Reshaping a nanobody against a plant COX assembly protein

The starting design is a 124-residue nanobody that lies across a largely helical face of a COX assembly mitochondrial protein from Euphyllophyta, touching it with all three CDR loops.

Target sequence: MHPPLTLHKHPACAEIIQEFVKCHEDHPIAKFFGKCTNLKIKLDKCFRLEKEMKRKANFEQSKKMQERLKAQRAARKAQASENPIPE

Starting nanobody: QVQLVESGGGLVQAGGSLRLSCAASGRILMIIAMGWFRQAPGKEREFVAAITWSRGSTYYADSVKGRFTISRDNAKNTVYLQMNSLKPEDTAVYYCAAPLIVQGSGGTYVDDYWGQGTQVTVSS

Co-folded model of the target and the binder:
């Protein structure tokens, strides 16, 4: 069987997702009486943490790209000064 | 955005049958389970039946065993409750409920979702 798309999409939370699924298999009536609520809360926190980690990683990658572009512009400017365009 | 929508309620004579449906719509990443609860006036909401999405395991309250059958259609994100041999004491508002993992505008969430309810009335 293919793994559920959700596990592939959220590998950092996959174990908690599986525990949540197992809890509902083991305690089906109890899901509406709170037996799986702690796992629901834990999973929700995992999704929120994953989102924050992706936001931080994207910010850091954007910052590195801006630094690289700045360095490239400075190198082109320095090269243009060494080889000025003849009039 | 994510909704559970029940249908199939109505008025039926004792001994009759009804089939309830509950469709989950919206950006759903994973259905964990779906189930039915009911509430008669002046009473607490009670569990009726549930089916898990991973194994398809089914569970029933003692008061409905042998008379009600829960099933699912994975392709339609829909659960069904076939209610046979209905009794006046089955009269209630029937609610669909499901723990879902969903994709919202702010990211992925997990929560319990409830439908609006559908009235089932069994006359003698």
């Amino acid at each position: 069987m293919h793994p559920p798309l959700t596990l592939h999409k959220h590998p950092a939370c996959a174990e908690i997702i599986q525990e949540f699924v197992k809890c509902h298999e083991d305690h089906p009536i109890a899901k509406f009486f709170g037996k799986c609520t702690n796992l629901k809360i834990k999973l929700d926190k995992c999704f929120r943490l994953e989102k924050e980690m992706k936001r931080k990683a994207n910010f850091e990658q954007s910052k590195k790209m801006q630094e690289r572009l700045k360095a490239q512009r400075a190198a082109r400017k320095a090269q243009a000064s060494e080889n000025p365009i003849p009039e | 955005q994510v909704q559970l929508v029940e249908s199939g309620g109505g008025l039926v004579q004792a001994g009759g049958s009804l089939r309830l449906s509950c469709a989950a719509s919206g950006r759903i990443l994973m259905i964990i389970a779906m189930g039915w609860f009911r509430q008669a006036p002046g009473k607490e909401r009670e569990f009726v039946a549930a089916i898990t999405w991973s194994r398809g395991s089914t569970y029933y309250a003692d008061s409905v065993k042998g008379r009600f059958t829960i099933s699912r259609d994975n392709a339609k994100n829909t659960v069904y409750l076939q209610m046979n041999s209905l009794k006046p004491e089955d009269t209630a508002v029937y609610y669909c409920a499901a723990p879902l993992i969903v994709q919202g505008s702010g990211g992925t969430y997990v929560d319990d979702y409830w439908g609006q309810g559908t009235q089932v009335t069994v006359s003698s």

Residues are numbered sequentially along each chain, without an antibody numbering scheme. CDR1 rests on the target's Ile17, Phe20, Val21 and His24, while CDR2 surrounds the target's Glu25 with hydrogen bonds. CDR3 covers the target's Phe20, Leu43 and Phe47 and forms salt bridges with its Lys40.

All structures and binding effects here come from computation, and none has been measured in a laboratory. Each variant is built from, and compared with, the best design so far, called the reference.

What happens when CDR2's tyrosine 59 is changed to phenylalanine? Predicted binding is essentially unchanged. The tyrosine hydrogen-bonds to the backbone of the target's Glu25 and touches Pro28, whereas phenylalanine, lacking the hydroxyl, leans on Ile29. New contacts elsewhere with the target's Phe32 and Phe33 may offset the lost bond. Tyrosine stays.

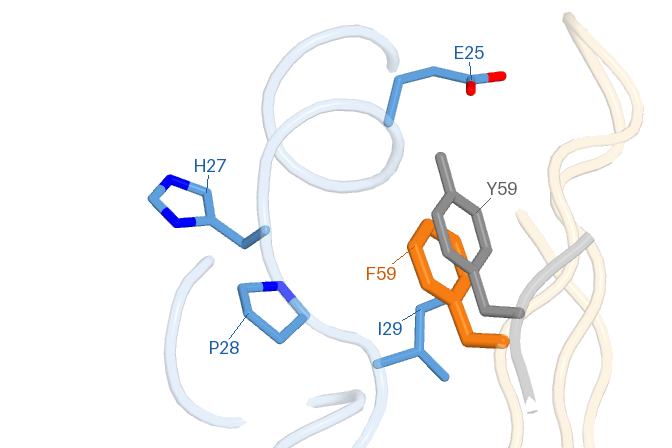
Tyrosine 59 to phenylalanine, with the old side chain in gray, the new one in orange and the target's Glu25, His27, Pro28 and Ile29 in blue. These views use one predicted model apiece and draw its polar contacts as dashes; the description keeps to bonds found in a majority of the models.

How about isoleucine 32 to leucine with alanine 33 to serine, both in CDR1? Predicted binding is improved, and this variant becomes the reference. Leucine meets the same target residues as isoleucine, Phe20, Val21 and His24, while serine grazes His24 and Phe32 where alanine had no steady contact. Leucine's different branching may fit the patch better, but neither substitution can be credited alone.

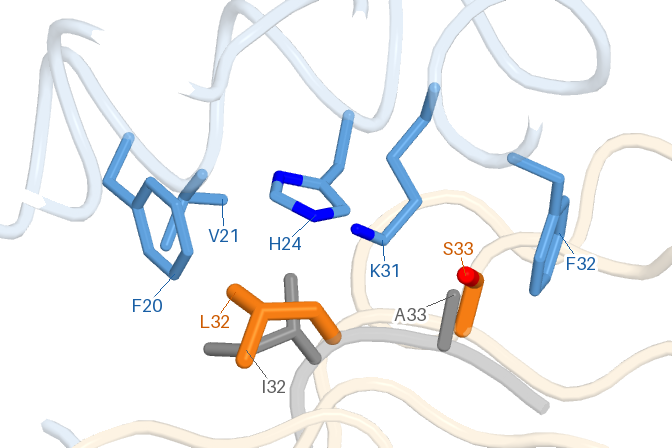
Isoleucine 32 to leucine and alanine 33 to serine, near the target's Phe20, Val21, His24 and Phe32.

What does threonine 52 to leucine do in CDR2? The predicted effect is positive, so Leu52 is carried forward. Threonine's hydrogen bond to the target's Glu25 disappears, as do backbone-mediated bonds from the binder's Ser54 and Arg55. Leucine still lies against Glu25 and also reaches Pro28, and the framework's Phe37 meets the target's Phe33. Nonpolar contact seems worth more here than those hydrogen bonds.

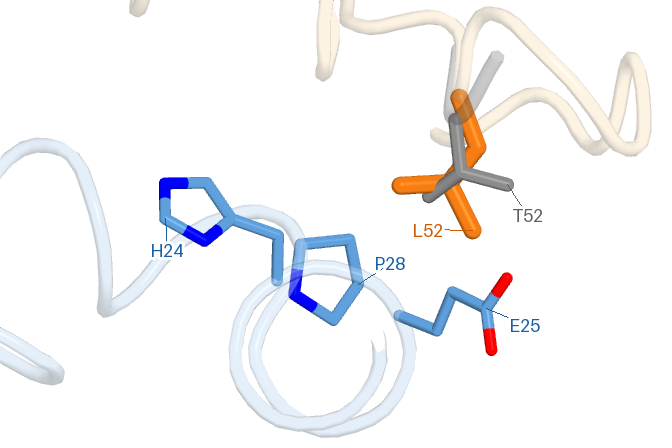
Threonine 52 to leucine, beside the target's His24, Glu25 and Pro28.

And glycine 35 to leucine in CDR1, together with tyrosine 59 to histidine? This variant is less likely to bind, by the model, and is set aside. Leucine presses on the target's Phe32, which glycine only brushed, and histidine keeps the contact with Pro28. However, the binder's Phe37 leaves the target's Phe33, and its Arg55 loses a salt bridge to Glu25. The added bulk may shift the fit, though either substitution could be responsible.

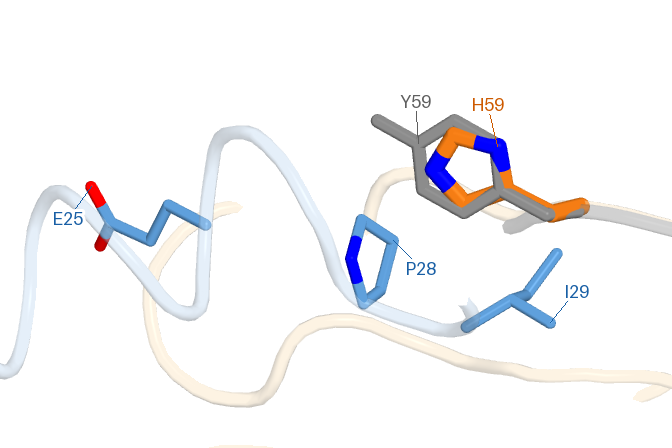
Tyrosine 59 to histidine, with the target's Glu25, Pro28 and Ile29.

What comes of alanine 97 to isoleucine plus threonine 108 to lysine in CDR3? Predicted binding is improved, and both enter the reference. Isoleucine offers the target's Phe32 more nonpolar surface than alanine did. Lysine gives up threonine's hydrogen bond to the target's His10, stays against its Phe47 and forms a salt bridge with Glu50. The binder's own Phe47 now also meets the target's Phe32 and Phe33, and its Ala50 meets Phe32. Both charge pairing and closer packing may contribute.

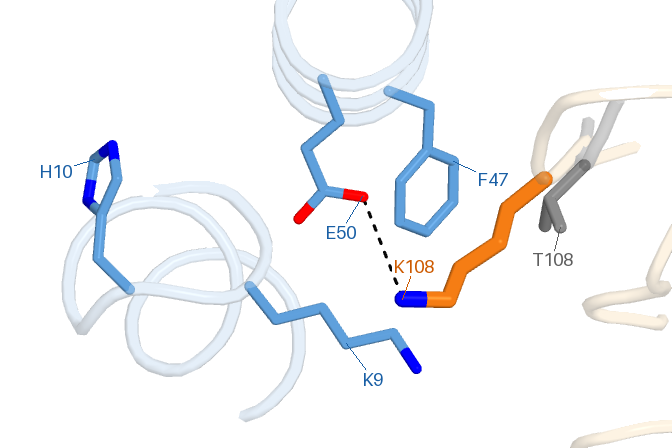
Threonine 108 to lysine, among the target's Lys9, His10, Phe47 and Glu50.

How does isoleucine 101 to glutamine fare in CDR3? Predicted binding is sharply reduced. Isoleucine lies against the target's Ile17 and Phe47, while glutamine finds no lasting partner, and the binder's Phe47 and Ala50 lose their contacts with the target's Phe32. A polar amide appears ill suited to this greasy spot, and Ile101 stays.

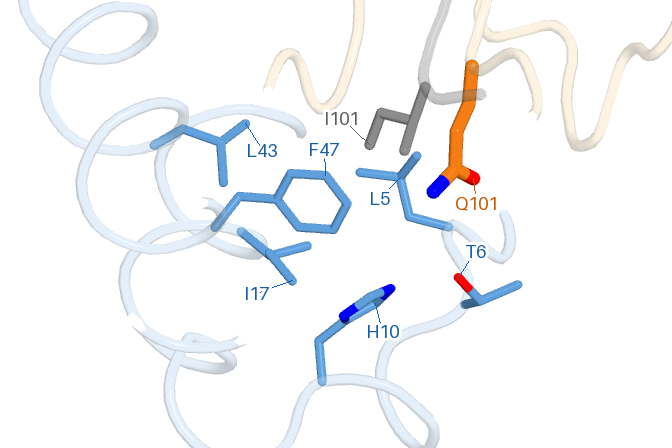
Isoleucine 101 to glutamine, near the target's Ile17, Leu43 and Phe47.

What about tyrosine 59 to serine with CDR3's serine 105 to arginine? The prediction is about level, so the reference stands. Ser59 keeps tyrosine's contact with the target's Ile29 but not with Pro28. Arg105, like the serine before it, only skims the target's Lys51.

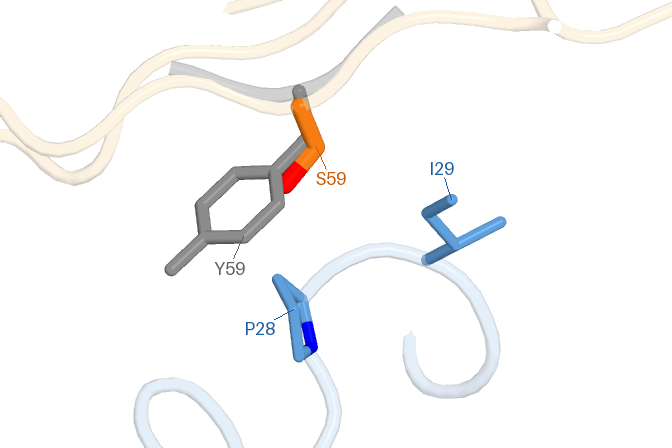
Tyrosine 59 to serine, next to the target's Pro28 and Ile29.

What follows from leucine 32 to tyrosine with isoleucine 97 to valine? The variant is far less likely to bind, by the model, which cannot place it on the target with confidence. Tyrosine may be too large for leucine's place against the target's Phe20, Val21 and His24, and valine offers Phe32 less surface. Without a reliable pose that remains a guess, and both substitutions are dropped.

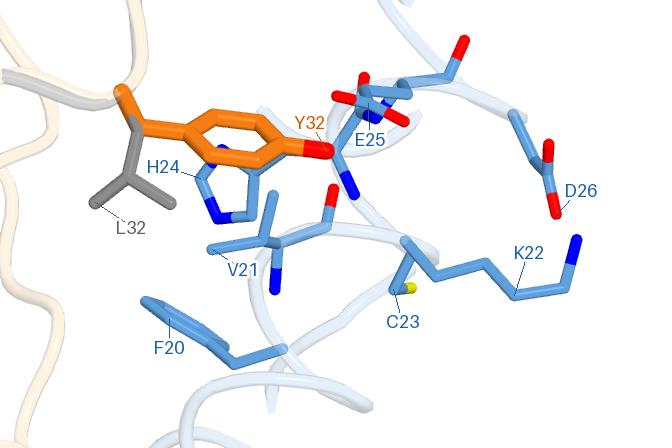
Leucine 32 to tyrosine, laid onto the reference's pose near the target's Phe20, Val21 and His24.

What does tyrosine 59 to serine do alone? Predicted binding is again about the same, and tyrosine remains. Serine touches the target's Ile29, while both it and the binder's Leu52 lose Pro28. The aromatic ring seems dispensable.

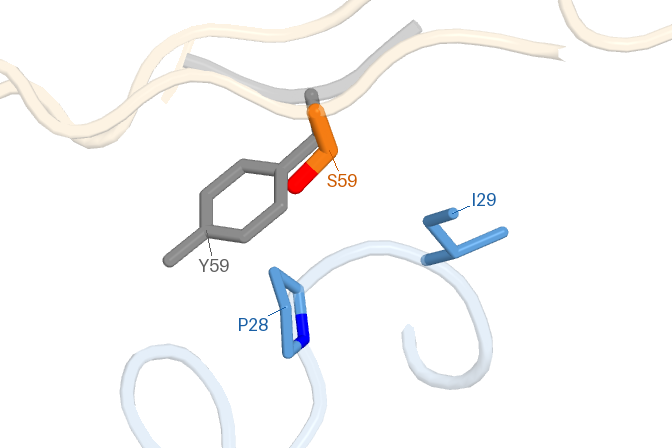
Tyrosine 59 to serine on its own, with the target's Pro28 and Ile29.

And serine 105 to arginine alone? The predicted effect is neutral, and the reference is kept. Either side chain makes only glancing contact with the target's Lys51, which suggests a position on the rim with room to spare.

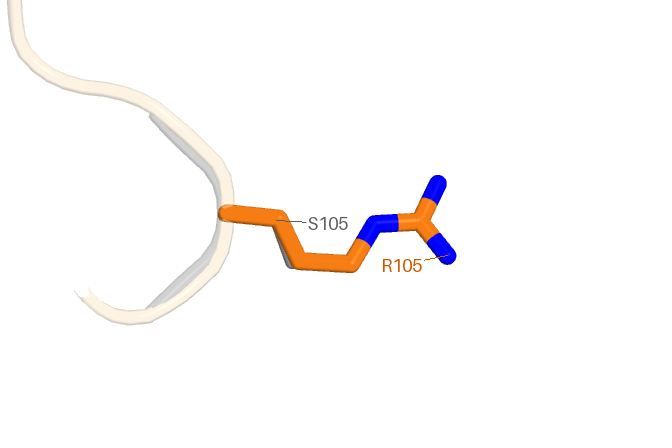
Serine 105 to arginine, with no target residue close enough to be drawn.

What if CDR3's serine 105 and aspartate 111 both become proline? The predicted effect is strongly negative, and neither is kept. Neither proline holds a steady contact, so Asp111's salt bridge to the target's Lys40 is gone, and the binder's Tyr109 loses its hydrogen bond to Lys51. Proline also restricts the backbone, so lost charge and altered loop shape are both plausible causes.

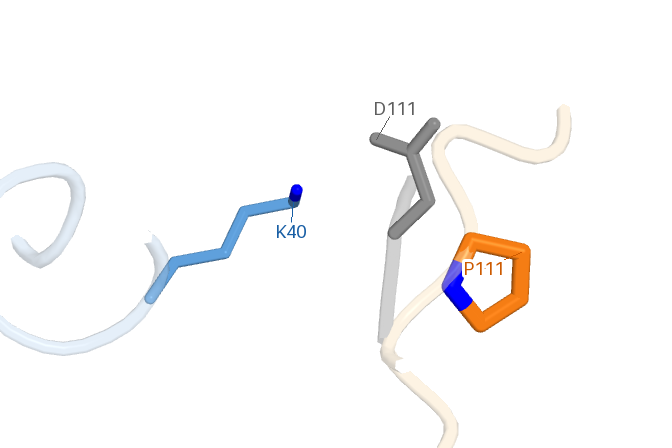
Aspartate 111 to proline, opposite the target's Lys40.

How does isoleucine 97 to valine fare with CDR3's aspartate 112 to valine? Predicted binding is greatly reduced, and the pair is discarded. Val97 still touches the target's Phe32. In the reference, Asp112 forms a salt bridge with the target's Lys31, which Val112 trades for contact with Phe32, while the binder's Phe47 and Ala50 lose that ring. The missing charge is a likely cause, though not an isolated one.

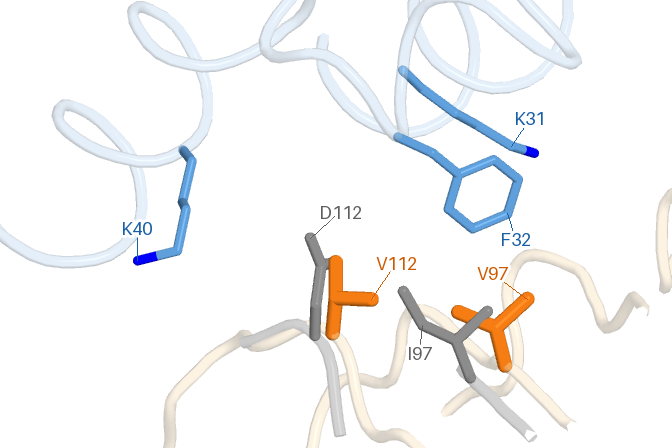
Aspartate 112 to valine and isoleucine 97 to valine, with the target's Lys31, Phe32 and Lys40.

What does aspartate 111 to glutamate do? Predicted binding is reduced, so aspartate stays. Glutamate has the same charge but does not hold the salt bridge to the target's Lys40, and the binder's Phe47 loses the target's Phe32 and Phe33. One extra methylene apparently puts the carboxylate out of position.

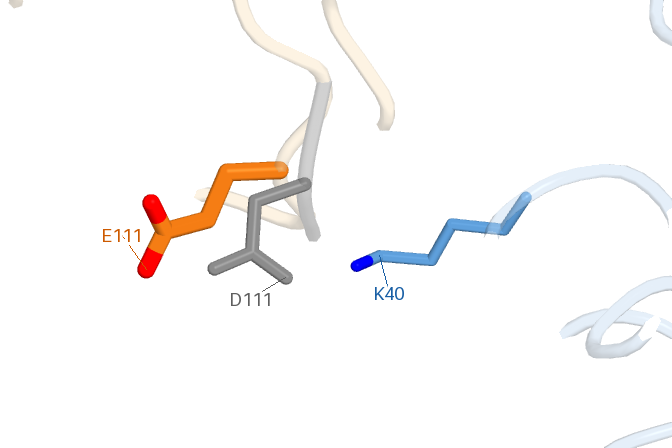
Aspartate 111 to glutamate, beside the target's Lys40.

What about leucine 32 to valine with aspartate 112 to isoleucine? This variant is much less likely to bind, by the model, and is not adopted. The smaller valine still reaches the target's Phe20, Val21 and His24. Isoleucine, like valine at 112 before it, swaps the Lys31 salt bridge for contact with Phe32. The charge is again a suspect, but a looser fit at 32 may add to the loss.

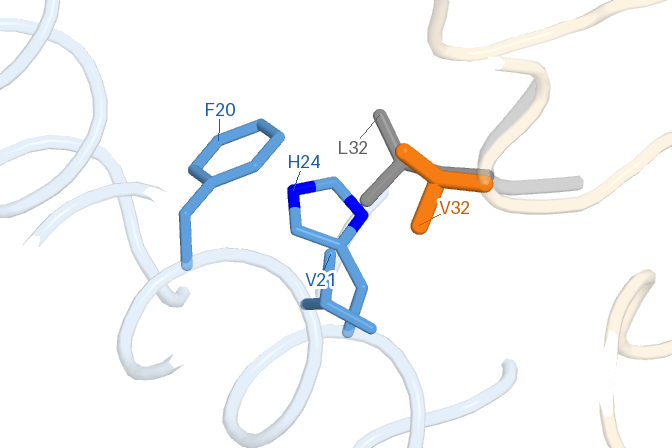
Leucine 32 to valine, against the target's Phe20, Val21 and His24.

What happens with arginine 55 to lysine in CDR2? Predicted binding is about unchanged, and arginine stays. Both long, positive side chains rest against the target's Glu25, so the guanidinium group seems to add nothing special.

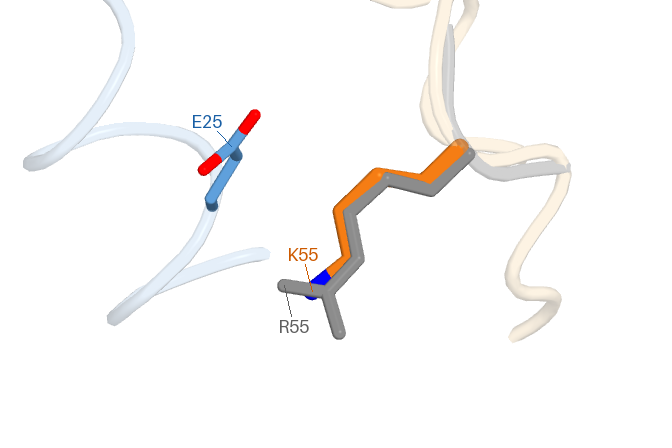
Arginine 55 to lysine, alongside the target's Glu25.

And glycine 106 to aspartate in CDR3? The predicted effect is negative, so glycine remains. Glycine only grazes the target's Lys51 and Lys54, whereas aspartate gains a salt bridge and a backbone hydrogen bond with Lys51. But the binder's Tyr109 loses its bond to that lysine, and its Leu52 and Phe47 lose the target's Pro28 and Phe33, respectively. The new pairing seems to cost more elsewhere than it earns.

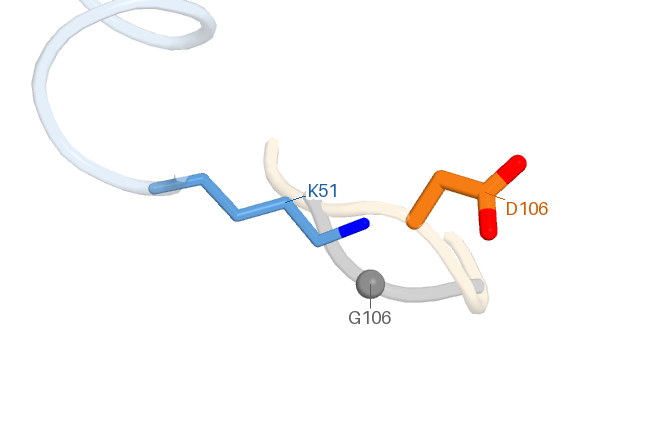
Glycine 106 to aspartate by the target's Lys51, with the old binder laid onto the new pose.

How does leucine 32 to glutamine fare? Predicted binding is drastically reduced, with no trustworthy placement on the target, and leucine stays. Glutamine is similar in size, so its polarity is the probable problem against the target's Phe20 and Val21.

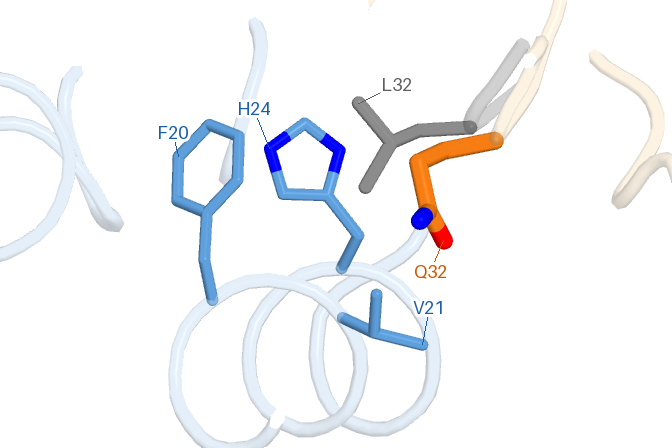
Leucine 32 to glutamine, laid onto the reference's pose by the target's Phe20, Val21 and His24.

What does aspartate 112 to glutamine do? The predicted effect is strongly negative, and aspartate is retained. Glutamine settles against the target's Phe32 and forms no salt bridge with Lys31, and the binder's Tyr109 loses its bond to Lys51. This substitution comes alone, which strengthens the inference that all three uncharged replacements at 112 miss the carboxylate.

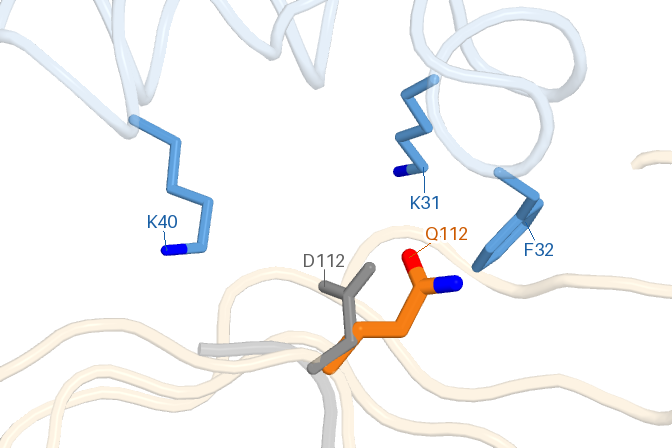
Aspartate 112 to glutamine, with the target's Lys31, Phe32 and Lys40.

The best design overall carries five substitutions: isoleucine 32 to leucine, alanine 33 to serine, threonine 52 to leucine, alanine 97 to isoleucine and threonine 108 to lysine. Its predicted binding is much improved over the start, though the modelled interface is only moderately confident.

Final nanobody: QVQLVESGGGLVQAGGSLRLSCAASGRILMILSMGWFRQAPGKEREFVAAILWSRGSTYYADSVKGRFTISRDNAKNTVYLQMNSLKPEDTAVYYCIAPLIVQGSGGKYVDDYWGQGTQVTVSS

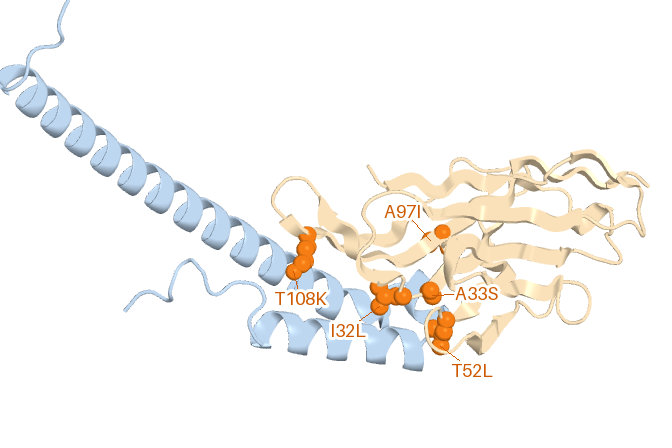
The final complex, with the target in pale blue, the binder in pale orange and the side chains that differ from the start as orange spheres.

For this target, the predictions favor aliphatic side chains on its nonpolar patches: the binder's Leu32 against Phe20, Val21 and His24, its Leu52 against Glu25 and Pro28, and its Ile101 against Ile17 and Phe47. They also favor covering the target's Phe32 and Phe33, as the binder's Phe37, Phe47 and Ile97 do together. Around these patches they favor well-placed charges, with the binder's Asp111 facing Lys40 and its Asp112 facing Lys31. Its Lys108 pairs with Glu50, although that substitution's benefit is never separated from Ile97's.

Binder positions 55, 59 and 105 look tolerant of the single substitutions tried. The predictions disfavor a polar amide at 32 or 101, an uncharged residue at 112, a longer acid at 111 and aspartate at 106, where even a new salt bridge does not make up for the contacts it disturbs.